Our target was a nonstructural protein from unclassified Microviridae, with this sequence: MTQRAVLAVFDSAVQAYGQPIFVAHVGAGVRSFQDEVQRPAQDNSLHMHSEDYHLSHIADYDEETGAFTVPREGVRVLIRGKDVPKKEHQA

The starting binder was this nanobody: QVKLQESGGGLVQPGGSLRLSCASSVPFSDLIGRGWYRQAPGKQRELVAGISILRMLRYADSVKGRFTISRDDAKNTVFLQMNSLTTEDTAVYYCNARSLENDVEQDYWGQGTQVTVSS

This is the structural model for those sequences.
């Protein structure tokens, strides 16, 4: 059976989740979110307003049956934008 | 193992357009990102455009407004639309895929496709 995690970024300024994204492992989503928070650009809202965003695990999807299920522990925050380490202060 | 196959390179006049394609042997859900890099003779390989699994975009400053990266998840394919080409865009263009394997990032590369901008 092939399960996919379903992730979405929450924007607290508008109180809504963005587009759901399928990943094989939640770690891929976490890494991509961290990379974007750490990328300095004026047009990058995750960097400029990181305190407004968090990445959540919102569902699991079974590719064989088409079923969506709630994760075992429910919808949960994987990482918050404000908790992503800044690159320039790493040793 | 991620295998990548590029297409769409060629010779074009300044001001012209090309569209590059790169098919992957795996879906985007197995990756953390896809991208395009280029290398001109005597220069280091540089990022041109990237798109993450979360659909976040990156562009080199030199191509912003002229190049557009996009993805077709059903075909496991990324595209690079290149408009308003100049001779400075002449390079071998490489498709890239990044995965996270045992918490280590791995880069995979296509064979490269030549883009030549010449009058």
């Amino acid at each position: 059976m092939t399960q996919r995690a379903v992730l979405a970024v929450f924007d607290s300024a508008v109180q809504a989740y963005g587009q759901p994204i399928f990943v094989a492992h939640v770690g891929a989503g976490v890494r991509s979110f961290q990379d974007e928070v750490q990328r300095p650009a004026q047009d990058n809202s995750l960097h400029m307003h990181s305190e407004d965003y968090h990445l959540s695990h919102i569902a699991d999807y079974d590719e064989e049956t088409g079923a969506f299920t709630v994760p075992r522990e429910g919808v949960r925050v994987l990482i918050r934008g404000k908790d992503v380490p800044k690159k320039e202060h790493q040793a | 193992q991620v295998k990548l196959q590029e297409s769409g390179g060629g010779l074009v006049q300044p001001g012209g357009s090309l569209r590059l394609s790169c098919a992957s042997s795996v879906p985007f859900s197995d990756l953390i990102g896809r991208g395009w890099y280029r290398q001109a003779p005597g220069k280091q390989r540089e990022l041109v455009a990237g798109i993450s699994i979360l659909r976040m975009l990156r562009y080199a400053d030199s191509v912003k407004g002229r190049f557009t990266i996009s993805r077709d998840d059903a075909k496991n394919t990324v595209f690079l639309q290149m408009n308003s080409l100049t001779t400075e865009d002449t390079a071998v263009y490489y498709c890239n895929a990044r995965s996270l394997e045992n918490d280590v990032e791995q880069d995979y590369w296509g064979q490269g496709t030549q883009v030549t901008v010449s009058s």

Every structure and outcome here was computed, and none was measured. Residues are numbered sequentially along each chain, without an antibody numbering scheme.

The site combined a target helix, including Ala28, Arg31, Ser32, Asp35 and Glu36, with strand residues such as Arg4, Ile21 and Val23, and a loop bearing Arg39. The nanobody's CDR1 and CDR2 reached both strand and helix, while CDR3 met the helix. Each round started from the best design so far, the incumbent, and was judged against it.

## Round 1: R58D

We begin in CDR2, where Arg58 lay against the target's Arg39, one positive charge beside another. R58D brought a large predicted gain and became the incumbent. The aspartate formed a salt bridge with Arg39, so the likely explanation was repulsion turned into attraction. Elsewhere, the binder's Ile32 picked up target Arg31 and Ser32, while its Met56 let go of target Leu46.

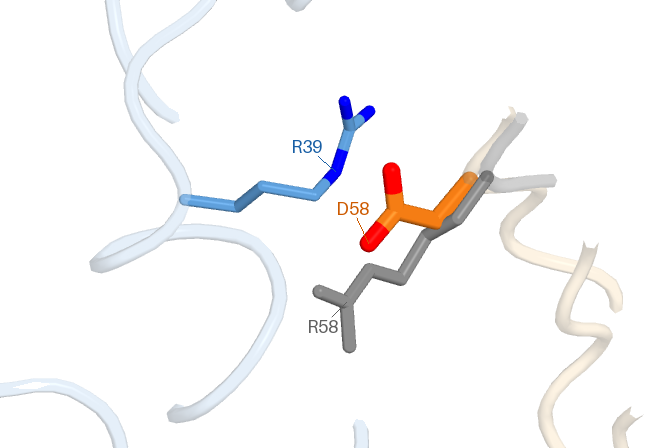
R58D beside target Arg39, with the old side chain in gray, the new one in orange and the target in blue. Dashes in these pictures mark polar contacts in a single prediction; the discussion ignores those that don't recur across predictions.

## Round 2: M56L

Nearby in CDR2, M56L replaced a methionine resting on target Glu36. The result was a predicted loss. Leucine still touched Glu36, so the contacts offered no clear explanation, and the incumbent stayed.

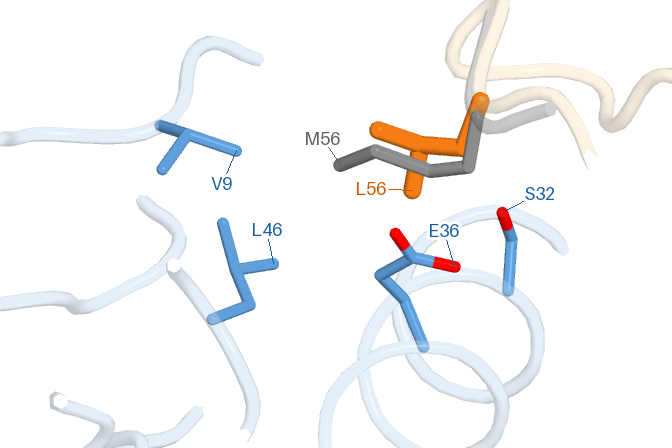
M56L with target Val9, Ser32, Glu36 and Leu46.

## Round 3: L100Y

Over in CDR3, Leu100 sat against Gly27 of the target helix. L100Y gave a predicted loss and was dropped. Tyrosine reached target Ala28 and Arg31 as well, but the binder's Leu54 lost target Gly29, and its Arg55 lost target Ile21. Perhaps accommodating the ring disturbed the fit of CDR2.

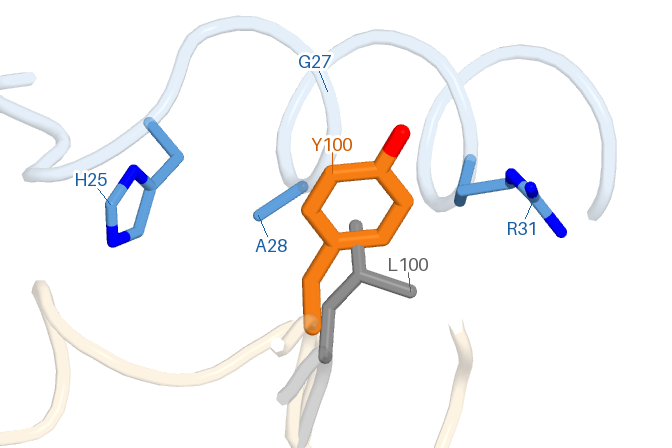
L100Y with target His25, Gly27, Ala28 and Arg31.

## Round 4: L54M

Leu54 of CDR2 nestled among the target's Ile21, Gly29, Ser32, Phe33 and Leu55. With L54M came a predicted loss, so leucine stayed. Methionine missed Gly29 and Leu55, and the binder's Ile32 and Arg55 also shed contacts, although its Met56 regained target Leu46. This largely hydrophobic pocket seemed to suit leucine's branched shape better than a flexible, unbranched chain.

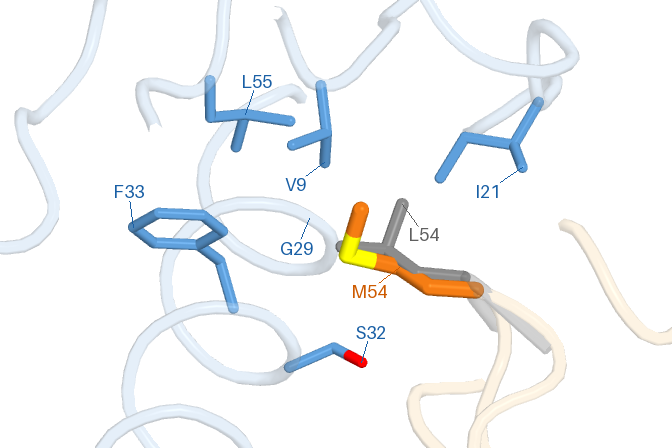
L54M among target Ile21, Gly29, Ser32, Phe33 and Leu55.

## Round 5: E105D

E105D shortened a CDR3 glutamate that both leaned on target Arg31 and formed a salt bridge with it. The prediction was essentially unchanged, and the incumbent kept its place. Aspartate gave up the packing but held the bridge, suggesting that either acid could do this job.

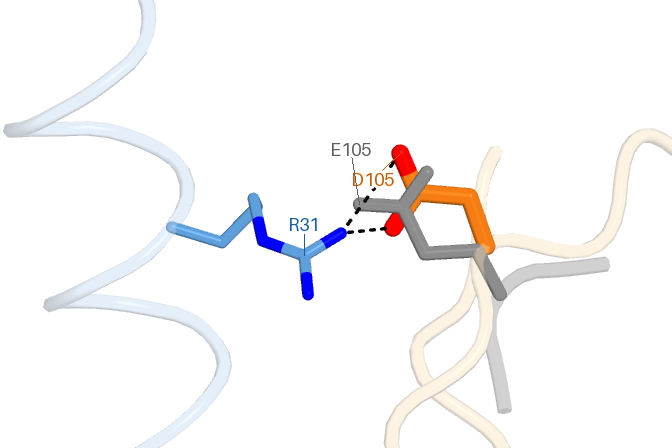
E105D beside target Arg31.

## Round 6: S52Q

Back in CDR2, Ser52 made a hydrogen bond to target Ser32. S52Q produced a large predicted loss and was discarded. The variant could not be placed reliably on the target, leaving no new contacts to read. Glutamine may have been too long for a spot where a small hydroxyl already reached the helix.

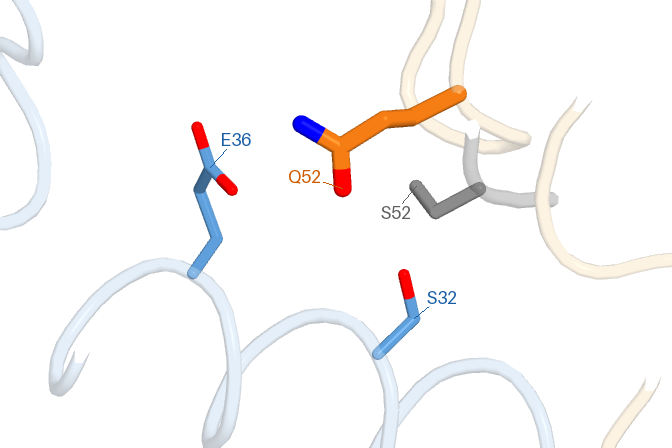
S52Q with target Ser32 and Glu36.

## Round 7: I32V+R55Q

This round changed Ile32 in CDR1, which lay on target Ala28, Arg31 and Ser32, and Arg55 in CDR2, which lay on target Ile21. I32V+R55Q ended in a predicted loss, and neither substitution was kept. Both new residues retained the same partners, so the contacts revealed neither the cause nor which substitution was responsible.

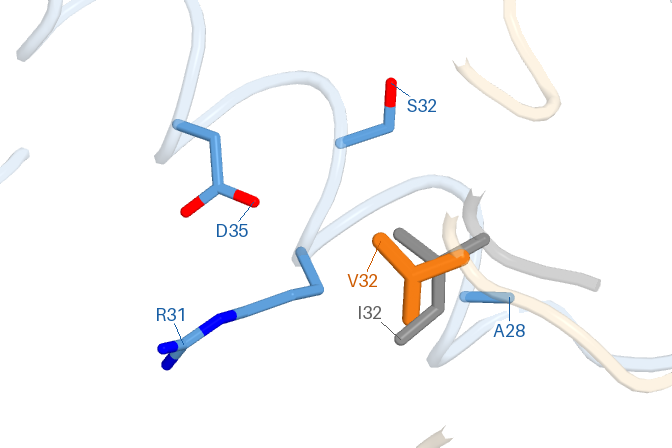
I32V with target Ala28, Arg31, Ser32 and Asp35.

## Round 8: D30I+R98M

D30I+R98M put hydrophobic side chains in place of charged ones: Asp30 in CDR1 had formed a salt bridge with target Arg4, and Arg98 in CDR3 with target Asp35. A large predicted loss left the incumbent standing. No dependable model of the complex emerged. Removing the charge pairs was a plausible cause, though their contributions could not be separated.

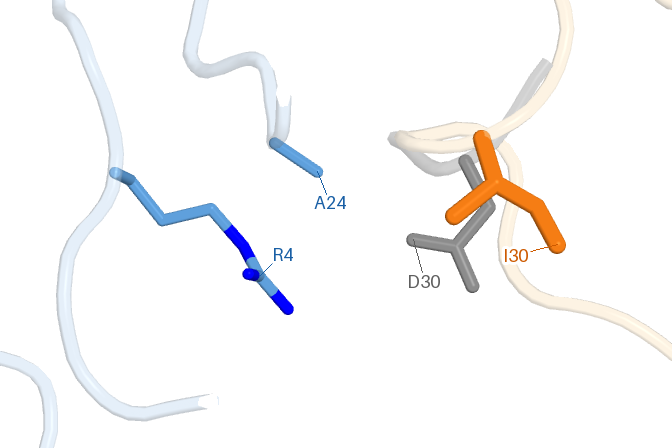
D30I with target Arg4 and Ala24.

## Round 9: L54Y+E105N

Next, L54Y+E105N altered the leucine in the pocket around target Ile21 and Phe33, along with the glutamate paired with target Arg31. The predicted loss was large, and the pair was set aside. Where this variant would sit was uncertain. Tyrosine might have crowded the pocket, and neutral asparagine could not form a salt bridge; either or both could have mattered.

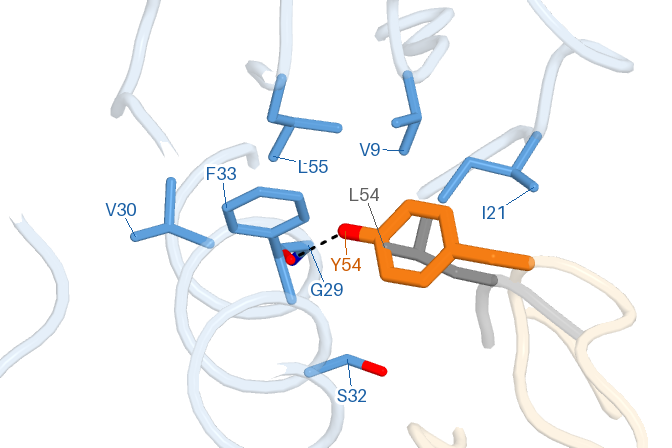
L54Y among target Ile21, Gly29, Ser32, Phe33 and Leu55.

## Round 10: S29G

Ser29 of CDR1 was hydrogen-bonded to target Ala24, backbone to backbone. S29G led to a predicted loss, so serine remained. The bond survived, but CDR2 packing shifted, gaining target Val9 and Leu46 while Leu54 lost target Gly29 and Leu55, and Arg55 lost target Ile21. Glycine's flexibility may have changed how the loops settled.

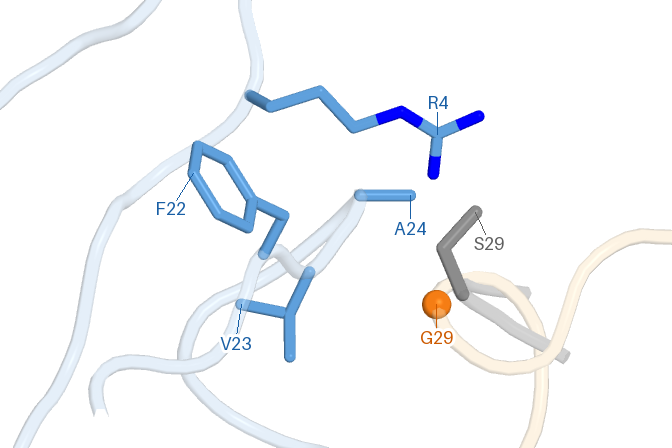
S29G with target Arg4, Phe22, Val23 and Ala24.

## Round 11: I53V

I53V trimmed a CDR2 isoleucine that touched Ile21 and Val23 on the target strand. It yielded a predicted gain and joined R58D in the incumbent. Valine touched only Val23, so added contact did not explain the result. The smaller side chain may simply have fitted more comfortably.

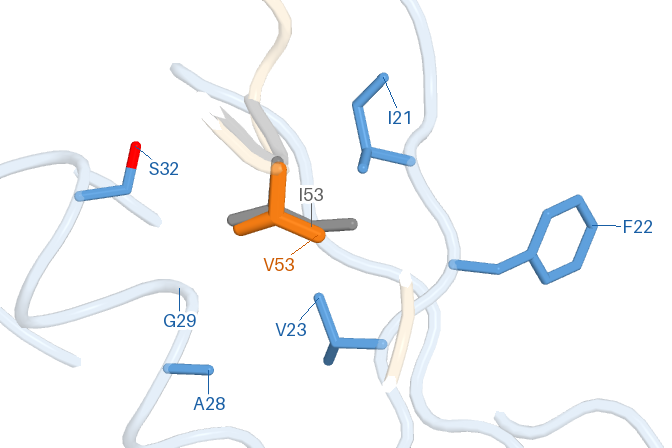
I53V with target Ile21, Val23, Ala28 and Ser32.

## Round 12: R98L+E105G

In CDR3, Arg98 paired with target Asp35, while Glu105 paired with target Arg31 and lay near the like charge of Asp35. R98L+E105G suffered a large predicted loss and went no further. Its placement on the target was unresolved. Losing charge complementarity with the helix probably hurt, but neither substitution could be blamed alone.

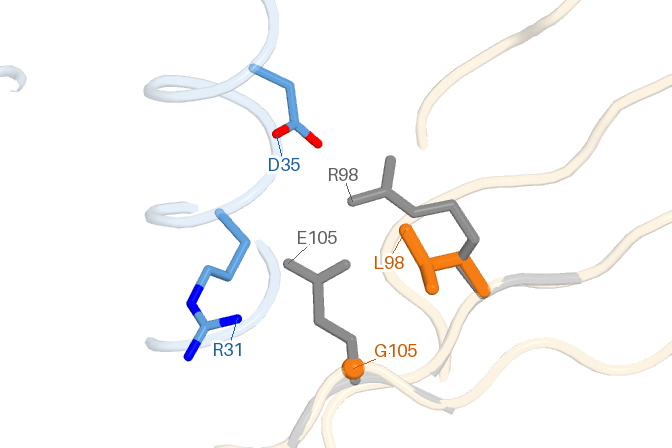
R98L+E105G laid onto the earlier design's pose, with target Arg31 and Asp35.

## Round 13: I32V

Here I32V came on its own, shortening the CDR1 side chain that rested on target Ala28, Arg31 and Ser32. The outcome was a predicted loss, and isoleucine was retained. Valine kept those partners, but a backbone hydrogen bond between the binder's Asp103 and target Arg31 disappeared. Isoleucine's extra carbon may have helped position that arginine.

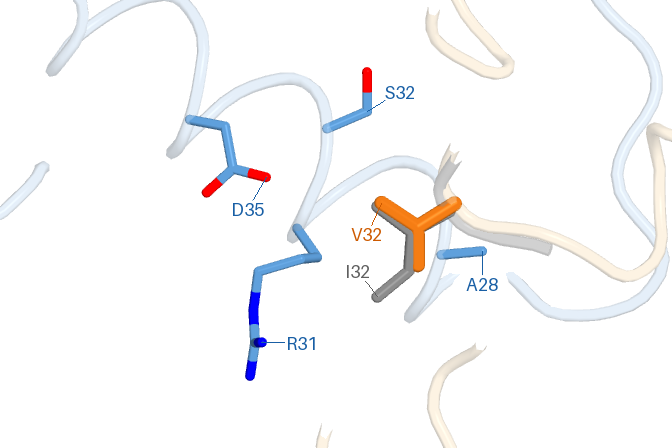
I32V beside target Ala28, Arg31, Ser32 and Asp35.

## Round 14: D30E+M56F

By now the binder's Asp30 only grazed target Ala24, and its Met56 still rested on target Glu36. D30E+M56F delivered a predicted gain, and both substitutions entered the incumbent. Glu30 merely brushed target Ala24 and His25, whereas Phe56 spread across target Ser32, Glu36 and Leu46. The ring's broader packing could have contributed, but neither substitution was tested alone, so the credit belonged to the pair.

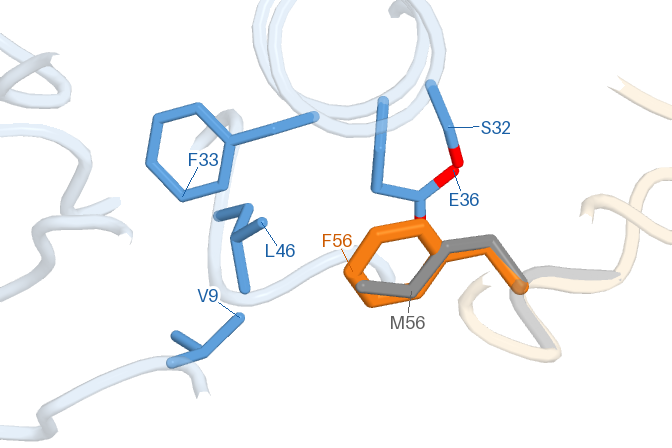
M56F with target Val9, Ser32, Phe33, Glu36 and Leu46.

## Round 15: R98P

R98P replaced the CDR3 arginine that formed a salt bridge with target Asp35. A predicted loss followed, and arginine stayed. Proline found no lasting partner, and the binder's Leu100 and Asp103 both lost hold of target Arg31. Although its Glu105 no longer sat near Asp35, the missing bridge, proline's backbone constraint, or both apparently outweighed that relief.

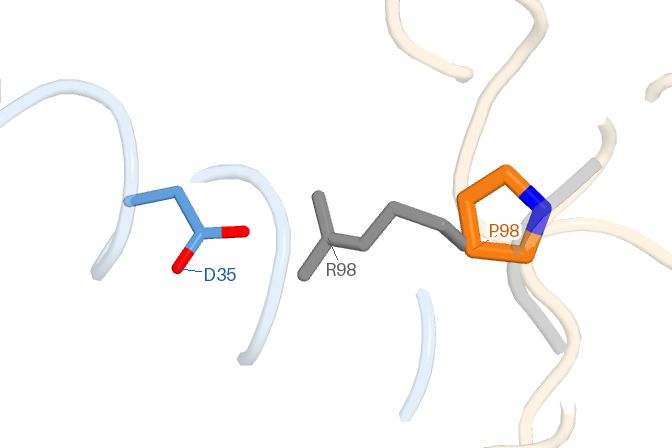
R98P beside target Asp35.

## Round 16: I32G

I32G removed the CDR1 side chain lying across target Ala28, Arg31 and Ser32. This was a large predicted loss, and the incumbent held. Glycine only skimmed Ala28. The binder's Arg98 lost its bridge to target Asp35, and its Ser29 and Leu100 lost packing contacts. New contacts from Glu30 to target Arg4 and from Val53 to target Ala28 did not compensate. Taken with the valine result, this suggested that isoleucine's bulk supported the surrounding interface.

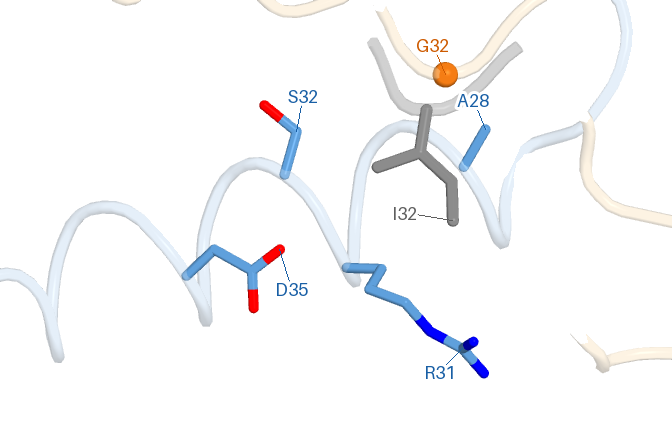
I32G with target Ala28, Arg31, Ser32 and Asp35.

## The final design and what the target wants

The best design carried D30E+I53V+M56F+R58D, a large predicted gain over the start, with a confidently modelled interface. Its sequence was: QVKLQESGGGLVQPGGSLRLSCASSVPFSELIGRGWYRQAPGKQRELVAGISVLRFLDYADSVKGRFTISRDDAKNTVFLQMNSLTTEDTAVYYCNARSLENDVEQDYWGQGTQVTVSS

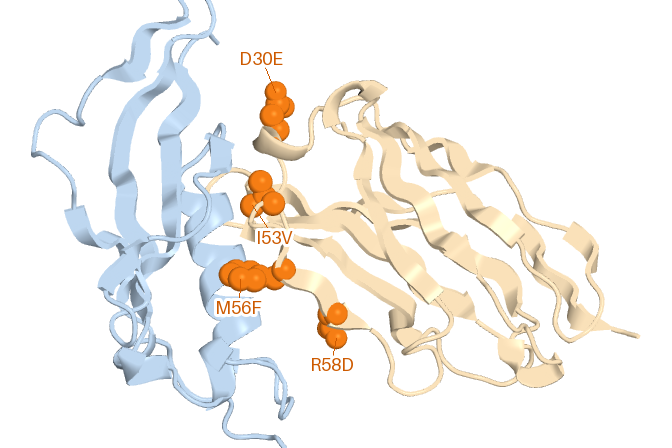
The final complex, with the target in pale blue, the binder in pale orange and side chains that differ from the start as orange spheres.

So what did the predictions favor? First, they favored complementary charges. The clearest case was aspartate at binder position 58, facing target Arg39. Arginine at 98 suited target Asp35, and either acid at 105 served target Arg31.

Second, they favored closely fitted side chains: isoleucine at binder position 32 against the helix, valine at 53 against the strand, leucine at 54 in the pocket between them, and a small serine at 52 bonding to target Ser32. Phenylalanine at 56 and glutamate at 30 were favored together.

The predictions argued against a positive charge at binder position 58, glycine at 29 or 32, glutamine at 52, leucine at 56, tyrosine at 100, and stripping CDR3 of its salt bridges. Extra contacts alone were a poor guide: the modelled interface favored the appropriate charge and shape at each position.